The target is a bacterial HTH merR-type domain-containing protein.

Target sequence: MHVQNYTPGEILEKVGKGLNRDKLAYFVREGYLQPQKVQRGGQVYKYYLESDLWILDRAMMYMEKYQTRPRAAFERARQEFQQTELKLE

Starting minibinder sequence: DSARVRREIRRLRREIRELIRAFRELLRTPELRRQPPIVQFMARLLYREARQLREAARSVEETEEAVREIREHLDYLRRKLRKLQELAREAQ

In silico complex, binder last:
Amino acid sequence: MHVQNYTPGEILEKVGKGLNRDKLAYFVREGYLQPQKVQRGGQVYKYYLESDLWILDRAMMYMEKYQTRPRAAFERARQEFQQTELKLE
Amino acid sequence: DSARVRREIRRLRREIRELIRAFRELLRTPELRRQPPIVQFMARLLYREARQLREAARSVEETEEAVREIREHLDYLRRKLRKLQELAREAQ
Repeated sequence: MHVQNYTPGEILEKVGKGLNRDKLAYFVREGYLQPQKVQRGGQVYKYYLESDLWILDRAMMYMEKYQTRPRAAFERARQEFQQTELKLE
Repeated sequence: DSARVRREIRRLRREIRELIRAFRELLRTPELRRQPPIVQFMARLLYREARQLREAARSVEETEEAVREIREHLDYLRRKLRKLQELAREAQ
């Protein structure tokens, strides 16, 4: 259930909240986000789904407002997403 | 039969427009706006899918297979709309 792919720059712009390329790279390195990877001309490009955007935005709210640690913040956001998907099945 | 397929495609386009209107109406309701952010997000995402289905239906090949694929996607989106409406109602 997704209709659009986003570049890293688009993610940074849409999320805001002090998110920068270093933080985004950290979240991906730790496995909290798993962008799609497309190889084109010897380069690997990363693309994010609409669900990734929502999960990231929500996780950052948890980290900022409740001082939730990053792993737990992403787990909570992902659980909210998955539980709602089930209700819509 | 190409005439039957063309008639069905016109019908599908009409039904998709009706679906888009229903999603738009849902997105304006107070009941949906009081739902958790994830529910509102999914409603907007499904609305976008309905609009994309409209574009697909505009350029679709006039074949039985293409008609079946669009009908299946339309039926899927209708089910999701009903579920969202139910969720909005149950919370309030």

All structures and binding effects described here are computed by a model, and none is measured.

The first variant combines p.Ile38Phe, p.Leu45Ile and p.Leu46Val in the binder's third helix with p.Tyr76Phe in its fourth. It ranks far worse than the starting design, and the model cannot place it reliably. Binder Ile38 originally rests against target Trp54, Phe81 and Thr84, and Leu45 against target Glu50, while positions 46 and 76 have no stable contacts. A phenyl ring may be too bulky at position 38, although the other mutations could contribute.

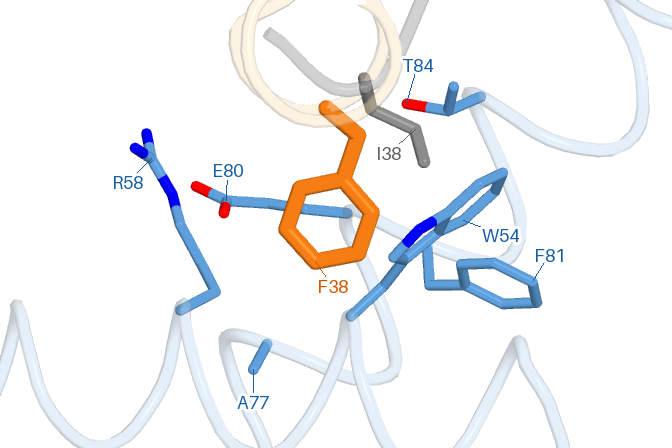
The p.Ile38Phe site near target Trp54, Phe81 and Thr84, with the old side chain gray, the new one orange and target residues blue. The close-ups each come from a single predicted structure, whose polar contacts are dashed; the description keeps to bonds found in a majority of the models.

With p.Pro37Asn, p.Phe41His, p.Met42Ser and p.Lys83His, the design ranks far worse and has no dependable pose. In the parent, meaning the best design so far, Phe41 lies against target Glu50, Trp54 and Phe81, and Met42 against target Phe81, Thr84, Glu85 and Leu88. Smaller, polar replacements probably cover this largely hydrophobic surface poorly. Pro37 only grazes the target, while Lys83 contacts its C-terminal end.

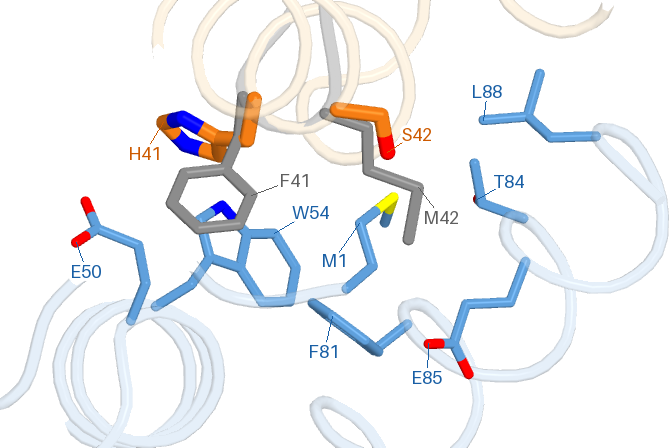
The p.Phe41His and p.Met42Ser side chains, overlaid on the parent's pose near target Trp54, Phe81 and Leu88.

The pair p.Ile38Val and p.Leu46Tyr ranks better and becomes the parent. Valine, one carbon smaller than isoleucine, keeps the contacts with target Trp54, Phe81 and Thr84, and Tyr46 brushes target Leu88, which leucine did not steadily reach. Such modest differences do not reveal which mutation helps.

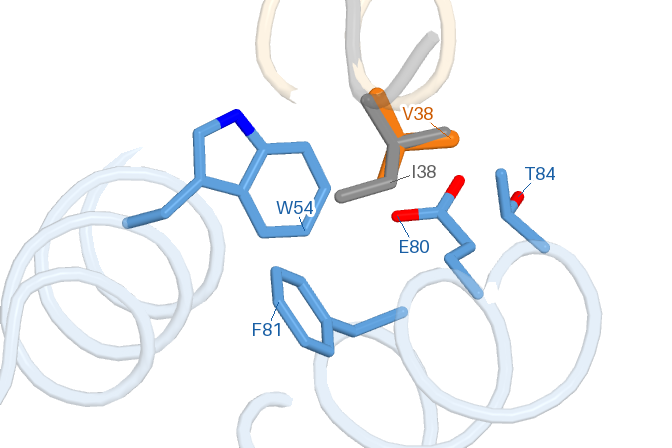
The p.Ile38Val site with target Trp54, Glu80, Phe81 and Thr84.

A variant carrying p.Val38Leu, p.Arg48Tyr, p.Leu53Ala and p.Leu87Ile is predicted to bind much more weakly. No reliable complex emerges. Tyrosine cannot reproduce the salt bridge from binder Arg48 to target Glu50, and alanine removes most of a side chain that leaned on target Met1. Leucine also branches farther from the backbone than valine and may fit the Trp54 patch less well. Binder Leu87 was only marginally involved.

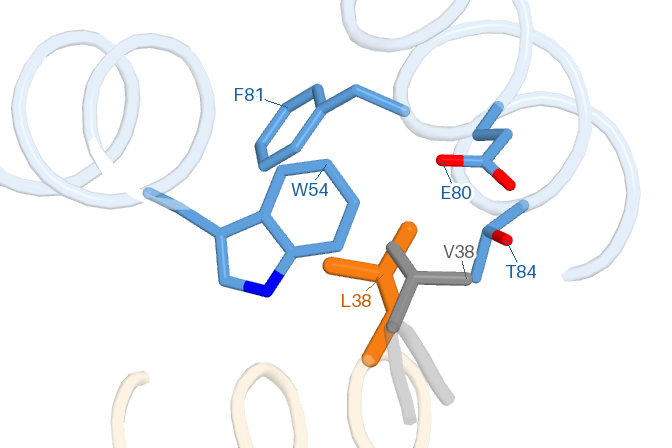
The p.Val38Leu site beside target Trp54, Phe81 and Thr84.

Introducing p.Met42Lys and p.Lys80Ile makes the design rank far worse, with its position on the target uncertain. Lysine brings a charge to where methionine covered target Phe81 and Leu88, a likely cost despite the nearby Glu85. In the fourth helix, an isoleucine side chain cannot supply the hydrogen bond that Lys80 made to the backbone of target Leu88.

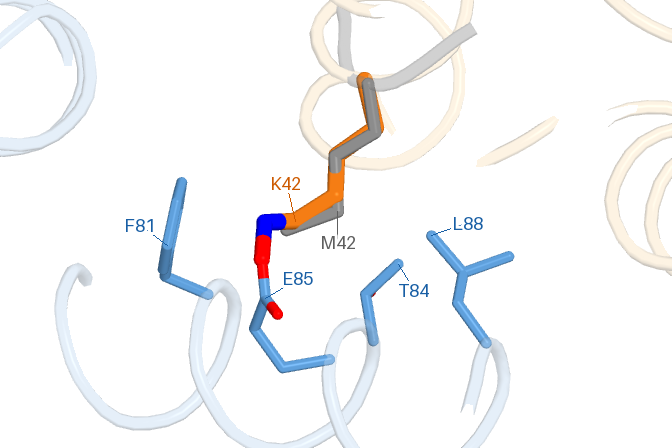
The p.Met42Lys site among target Phe81, Thr84, Glu85 and Leu88.

Together, p.Met42Ile and p.Lys83Arg leave the ranking essentially unchanged, so the parent stays. The shorter Ile42 retains target Phe81 and Thr84 but no longer reaches Glu85 or Leu88. Arg83 keeps its contact with target Leu88 and adds a hydrogen bond to the Glu89 backbone, while binder Lys80 stops packing against Leu88. These gains and losses may cancel.

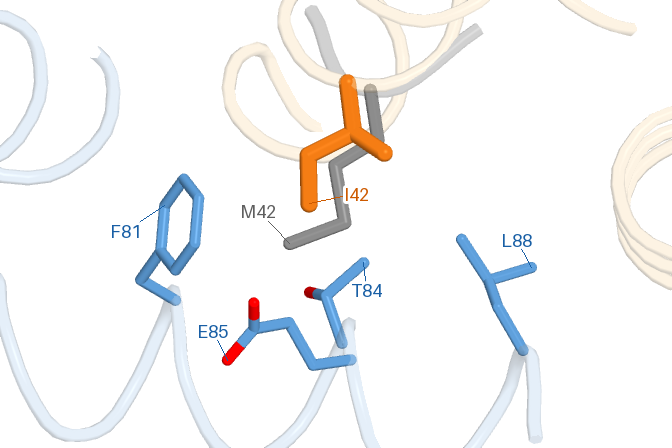
The p.Met42Ile site facing target Phe81, Thr84, Glu85 and Leu88.

The combination of p.Pro37Val, p.Val39Ile, p.Leu45Ile and p.Lys83Thr ranks far worse. Its pose is unresolved. Binder residues 37 and 39 had only glancing contacts, whereas Leu45 met target Glu50 and Lys83 met target Leu88. Threonine may be too short to replace that lysine, and beta-branched residues at 45 and 83 could make the helices less stable.

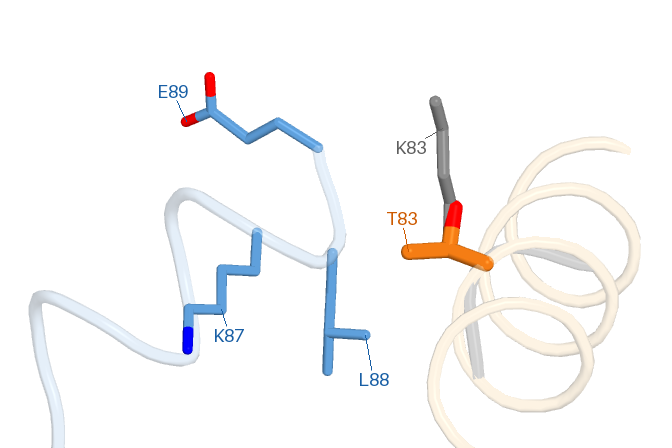
The p.Lys83Thr side chain, overlaid on the parent's pose beside target Lys87, Leu88 and Glu89.

A variant with p.Leu45Met, p.Glu49Gln, p.Leu53Met and p.His73Phe is predicted to bind much more tightly, and all four mutations are carried forward. The longer, flexible Met45 keeps target Glu50 and also reaches Phe81. Gln49 lightly touches target Val3, while Met53 and Phe73 lie against target Met1 as their predecessors did. Elsewhere, binder Pro37 settles against target Trp54, Phe41 gains target Leu53, and Gln52 hydrogen-bonds to target Gln4. This suggests a closer fit along the third helix, for which no single mutation can take credit.

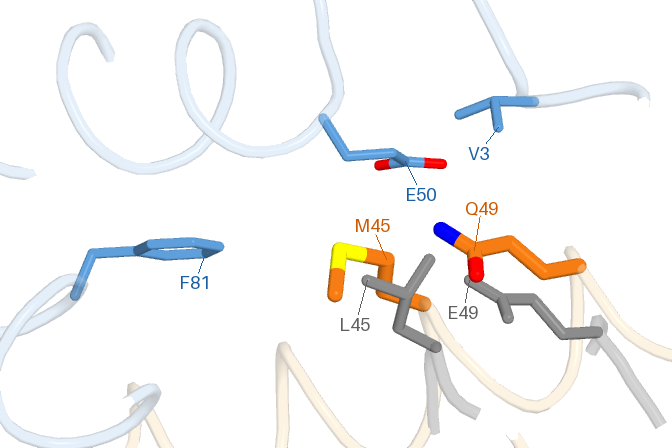
The p.Leu45Met and p.Glu49Gln sites with target Val3, Glu50 and Phe81.

Adding p.Met45His and p.Leu84Phe gives a design that ranks far worse. His45 hydrogen-bonds to target Glu50 but gives up methionine's packing there and on Phe81, while Phe84 still meets target Leu88. Binder Pro37, Phe41 and Ile70 lose contacts with target Trp54, Leu53 and Met1, respectively. A hydrogen bond seems a poor exchange for nonpolar packing, though the larger Phe84 may also disturb the fit.

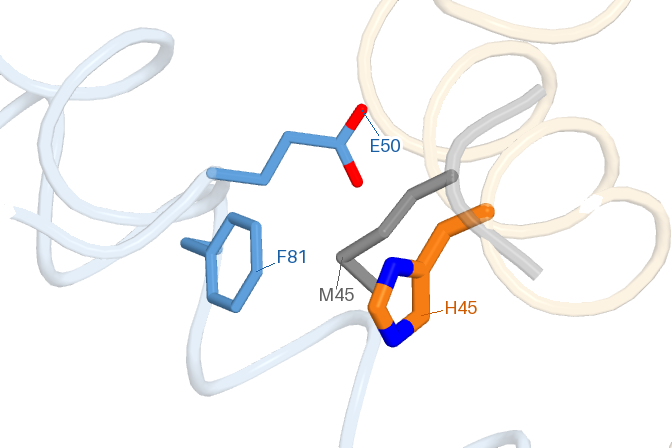
The p.Met45His site with target Glu50 and Phe81.

Predicted binding is much weaker with p.Pro37Phe, p.Val38Thr, p.Tyr46Asn and p.Leu87Met. The model finds no convincing placement. Threonine resembles valine in shape but presents a hydroxyl to target Trp54 and Phe81, and phenylalanine may crowd the spot where Pro37 met target Trp54 and Arg58. Binder residues 46 and 87 had only faint contacts to lose.

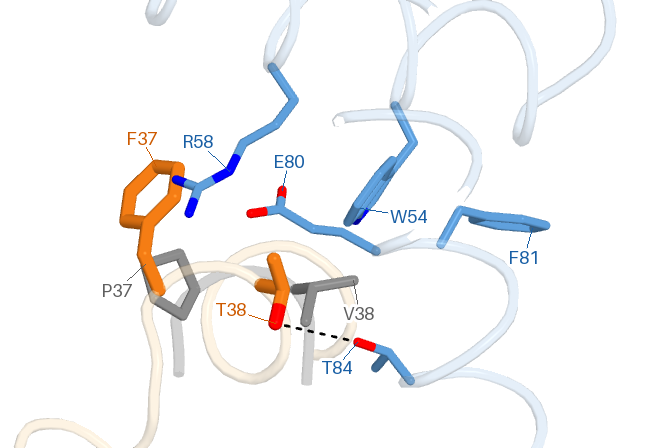
The p.Val38Thr and p.Pro37Phe sites near target Trp54, Arg58 and Phe81.

The variant with p.Met42Asn and p.Leu87Tyr ranks far worse and cannot be positioned with confidence. Binder Leu87 merely skimmed target Lys87 and Leu88, so suspicion falls on the short, polar asparagine facing target Phe81. As with serine and lysine, polarity at position 42 accompanies a large drop.

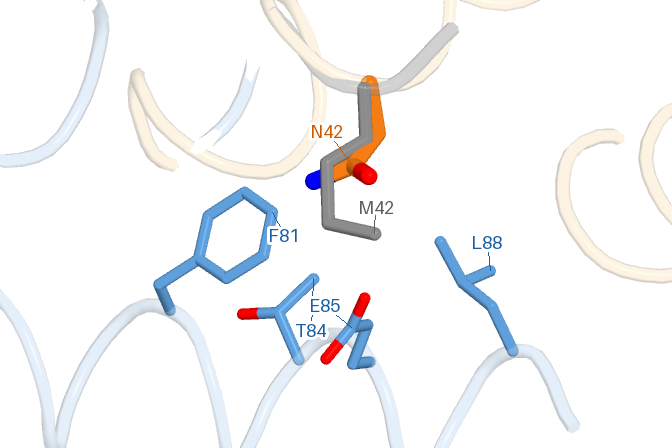
The p.Met42Asn site beside target Phe81, Thr84, Glu85 and Leu88.

Combining p.Arg48Ile with p.Phe73Leu is predicted to weaken binding sharply. Ile48 forfeits the salt bridge to target Glu50 and finds no lasting partner, whereas Leu73 still contacts target Met1. Binder Pro37, Phe41 and Met45 also lose target Trp54, Leu53 and Phe81, respectively, suggesting that the charge pair helps seat the third helix.

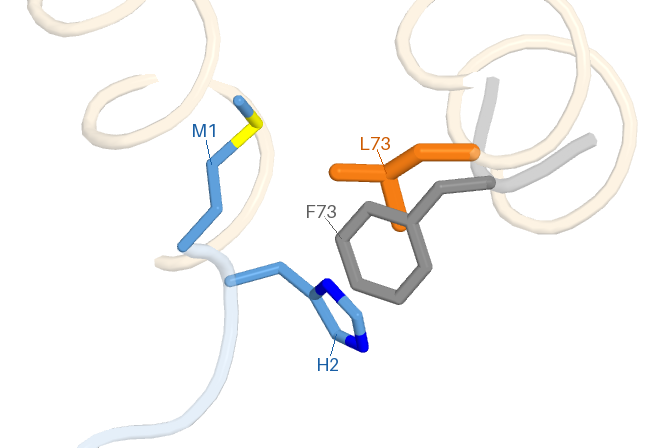
The p.Phe73Leu site with target Met1 and His2.

A design bearing p.Phe41Val and p.Lys80Leu ranks far worse, without a trustworthy pose. The parent's Phe41 spans target Glu50, Leu53, Trp54 and Phe81, probably too broad a surface for valine. Leucine at position 80 also lacks the amino group that can hydrogen-bond to the backbone of target Leu88.

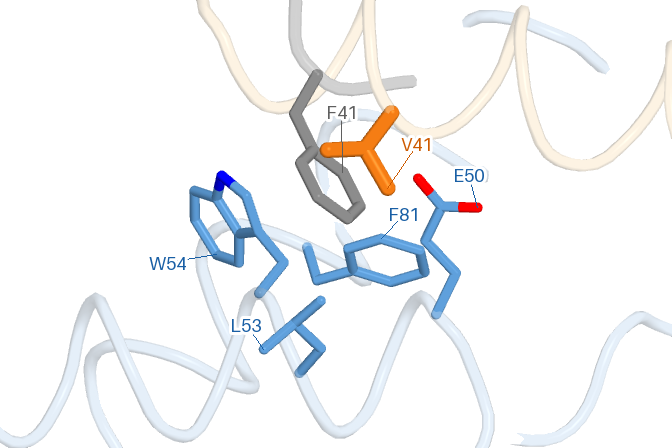
The p.Phe41Val site among target Glu50, Leu53, Trp54 and Phe81.

Paired with p.Gln52Asn, p.Met42Ile ranks better, and this variant becomes the parent. Ile42 again keeps target Phe81 and Thr84 while releasing Glu85 and Leu88. The shorter amide of Asn52 switches from target Gln4 to His2, packing against it and hydrogen-bonding to its backbone. Since the earlier Ile42 variant was neutral, Asn52 may supply the gain, but the backgrounds differ and neither mutation is tested alone.

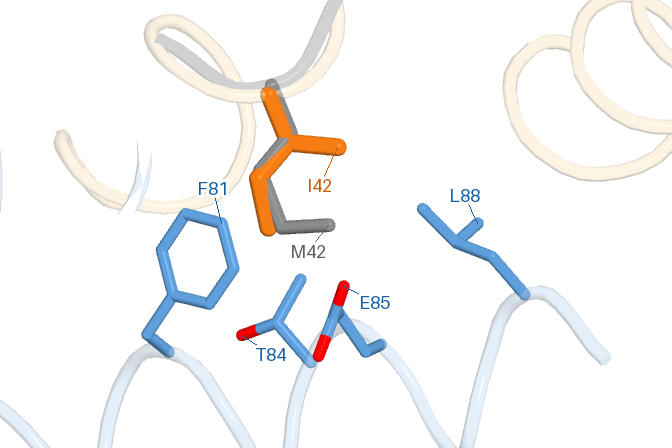
The p.Met42Ile site with target Phe81, Thr84, Glu85 and Leu88.

Restoring the starting residues through p.Val38Ile, p.Asn52Gln, p.Met53Leu and p.Phe73His ranks far worse. Ile38 lacks the contact that valine now makes with target Glu80. All three other positions let go of target His2: Gln52 returns to Gln4, Leu53 has no steady partner, and His73 shifts to Met1. Binder Pro37 and Phe41 also lose target Arg58 and Leu53, respectively. The grouping around His2 therefore appears useful.

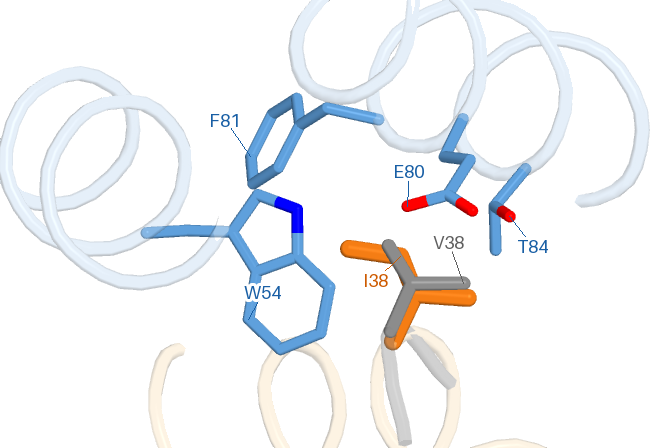
The p.Val38Ile site near target Trp54, Glu80, Phe81 and Thr84.

With p.Val39Leu, p.Ile42Val, p.Ala56Val and p.Leu84Met, the binder is predicted to bind more weakly. Leu39 grazes target Leu88 as well as Thr84, Val42 keeps target Phe81 and Thr84, and Val56 trades target Met1 for His2. Met84 stays on target Leu88, where binder Leu87 now also packs. These contacts offer no clear explanation for the decline.

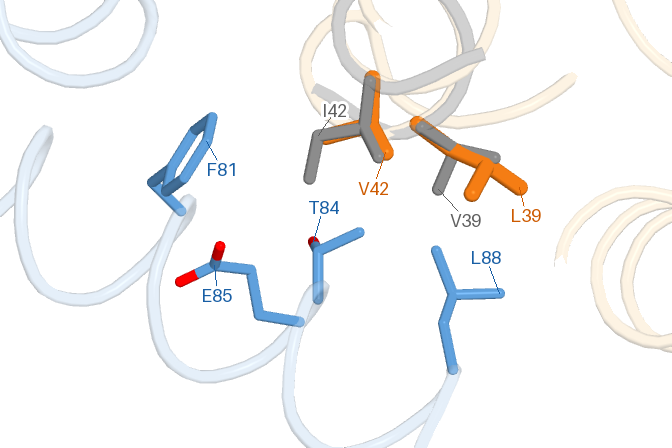
The p.Ile42Val and p.Val39Leu sites beside target Phe81, Thr84 and Leu88.

The pair p.Phe41Leu and p.Ala56Ser ranks far worse. Leu41 keeps target Trp54 but loses Glu50, Leu53 and Phe81, and the more polar Ser56 scarcely reaches target Met1. Binder Asn52 gains a hydrogen bond to target Gln4, but Pro37 leaves target Trp54 and Arg58, and Val38 leaves target Phe81. Hydrophobicity alone seems insufficient at position 41, where the broad ring may support its neighbors' packing.

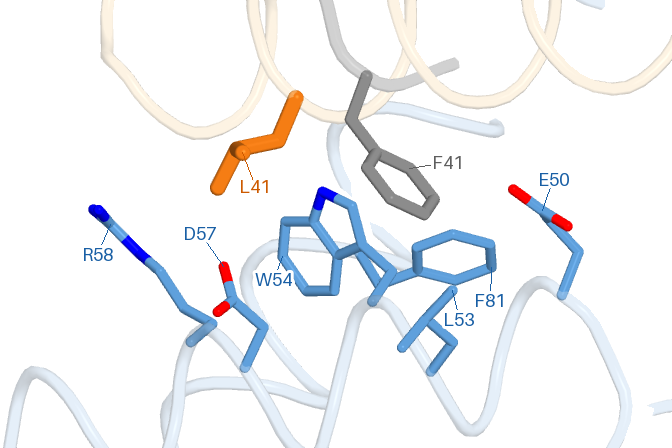
The p.Phe41Leu site with target Glu50, Leu53, Trp54 and Phe81.

The best design overall carries p.Ile38Val, p.Met42Ile, p.Leu45Met, p.Leu46Tyr, p.Glu49Gln, p.Gln52Asn, p.Leu53Met and p.His73Phe. It ranks far better than the starting design, and its interface is confidently predicted.

Final sequence: DSARVRREIRRLRREIRELIRAFRELLRTPELRRQPPVVQFIARMYYRQARNMREAARSVEETEEAVREIREFLDYLRRKLRKLQELAREAQ

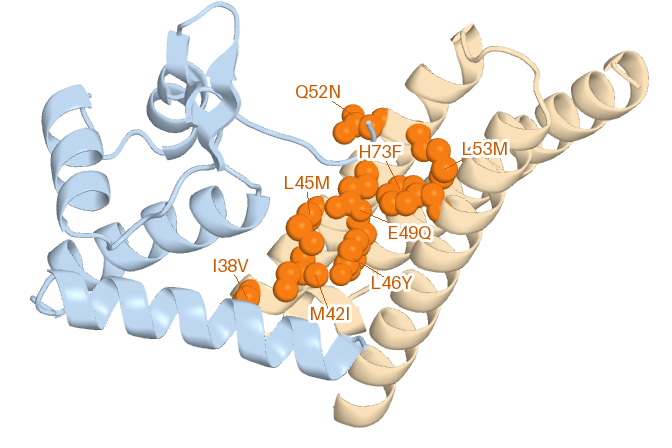
The final complex, with the target pale blue, the binder pale orange and side chains that differ from the start as orange spheres.

The predictions favor a third helix that covers target Trp54 and Phe81 with closely fitted nonpolar side chains: compact proline and valine at binder positions 37 and 38, phenylalanine at 41, isoleucine or methionine at 42, and a long, flexible methionine at 45. Beside them, a positive Arg48 pairs with target Glu50. The target's N-terminal Met1 and His2 are best met by the short amide of binder Asn52 and the nonpolar Met53, Ala56 and Phe73. At its other end, target Leu88 takes a backbone hydrogen bond from binder Lys80 and packing from Lys83 and Leu84.

The predictions disfavor polar residues at binder positions 38, 41, 42 and 45, added bulk at 38, smaller side chains at 41, and loss of Arg48 or Lys80. Because every variant changes several residues at once, these preferences remain inferences from combinations.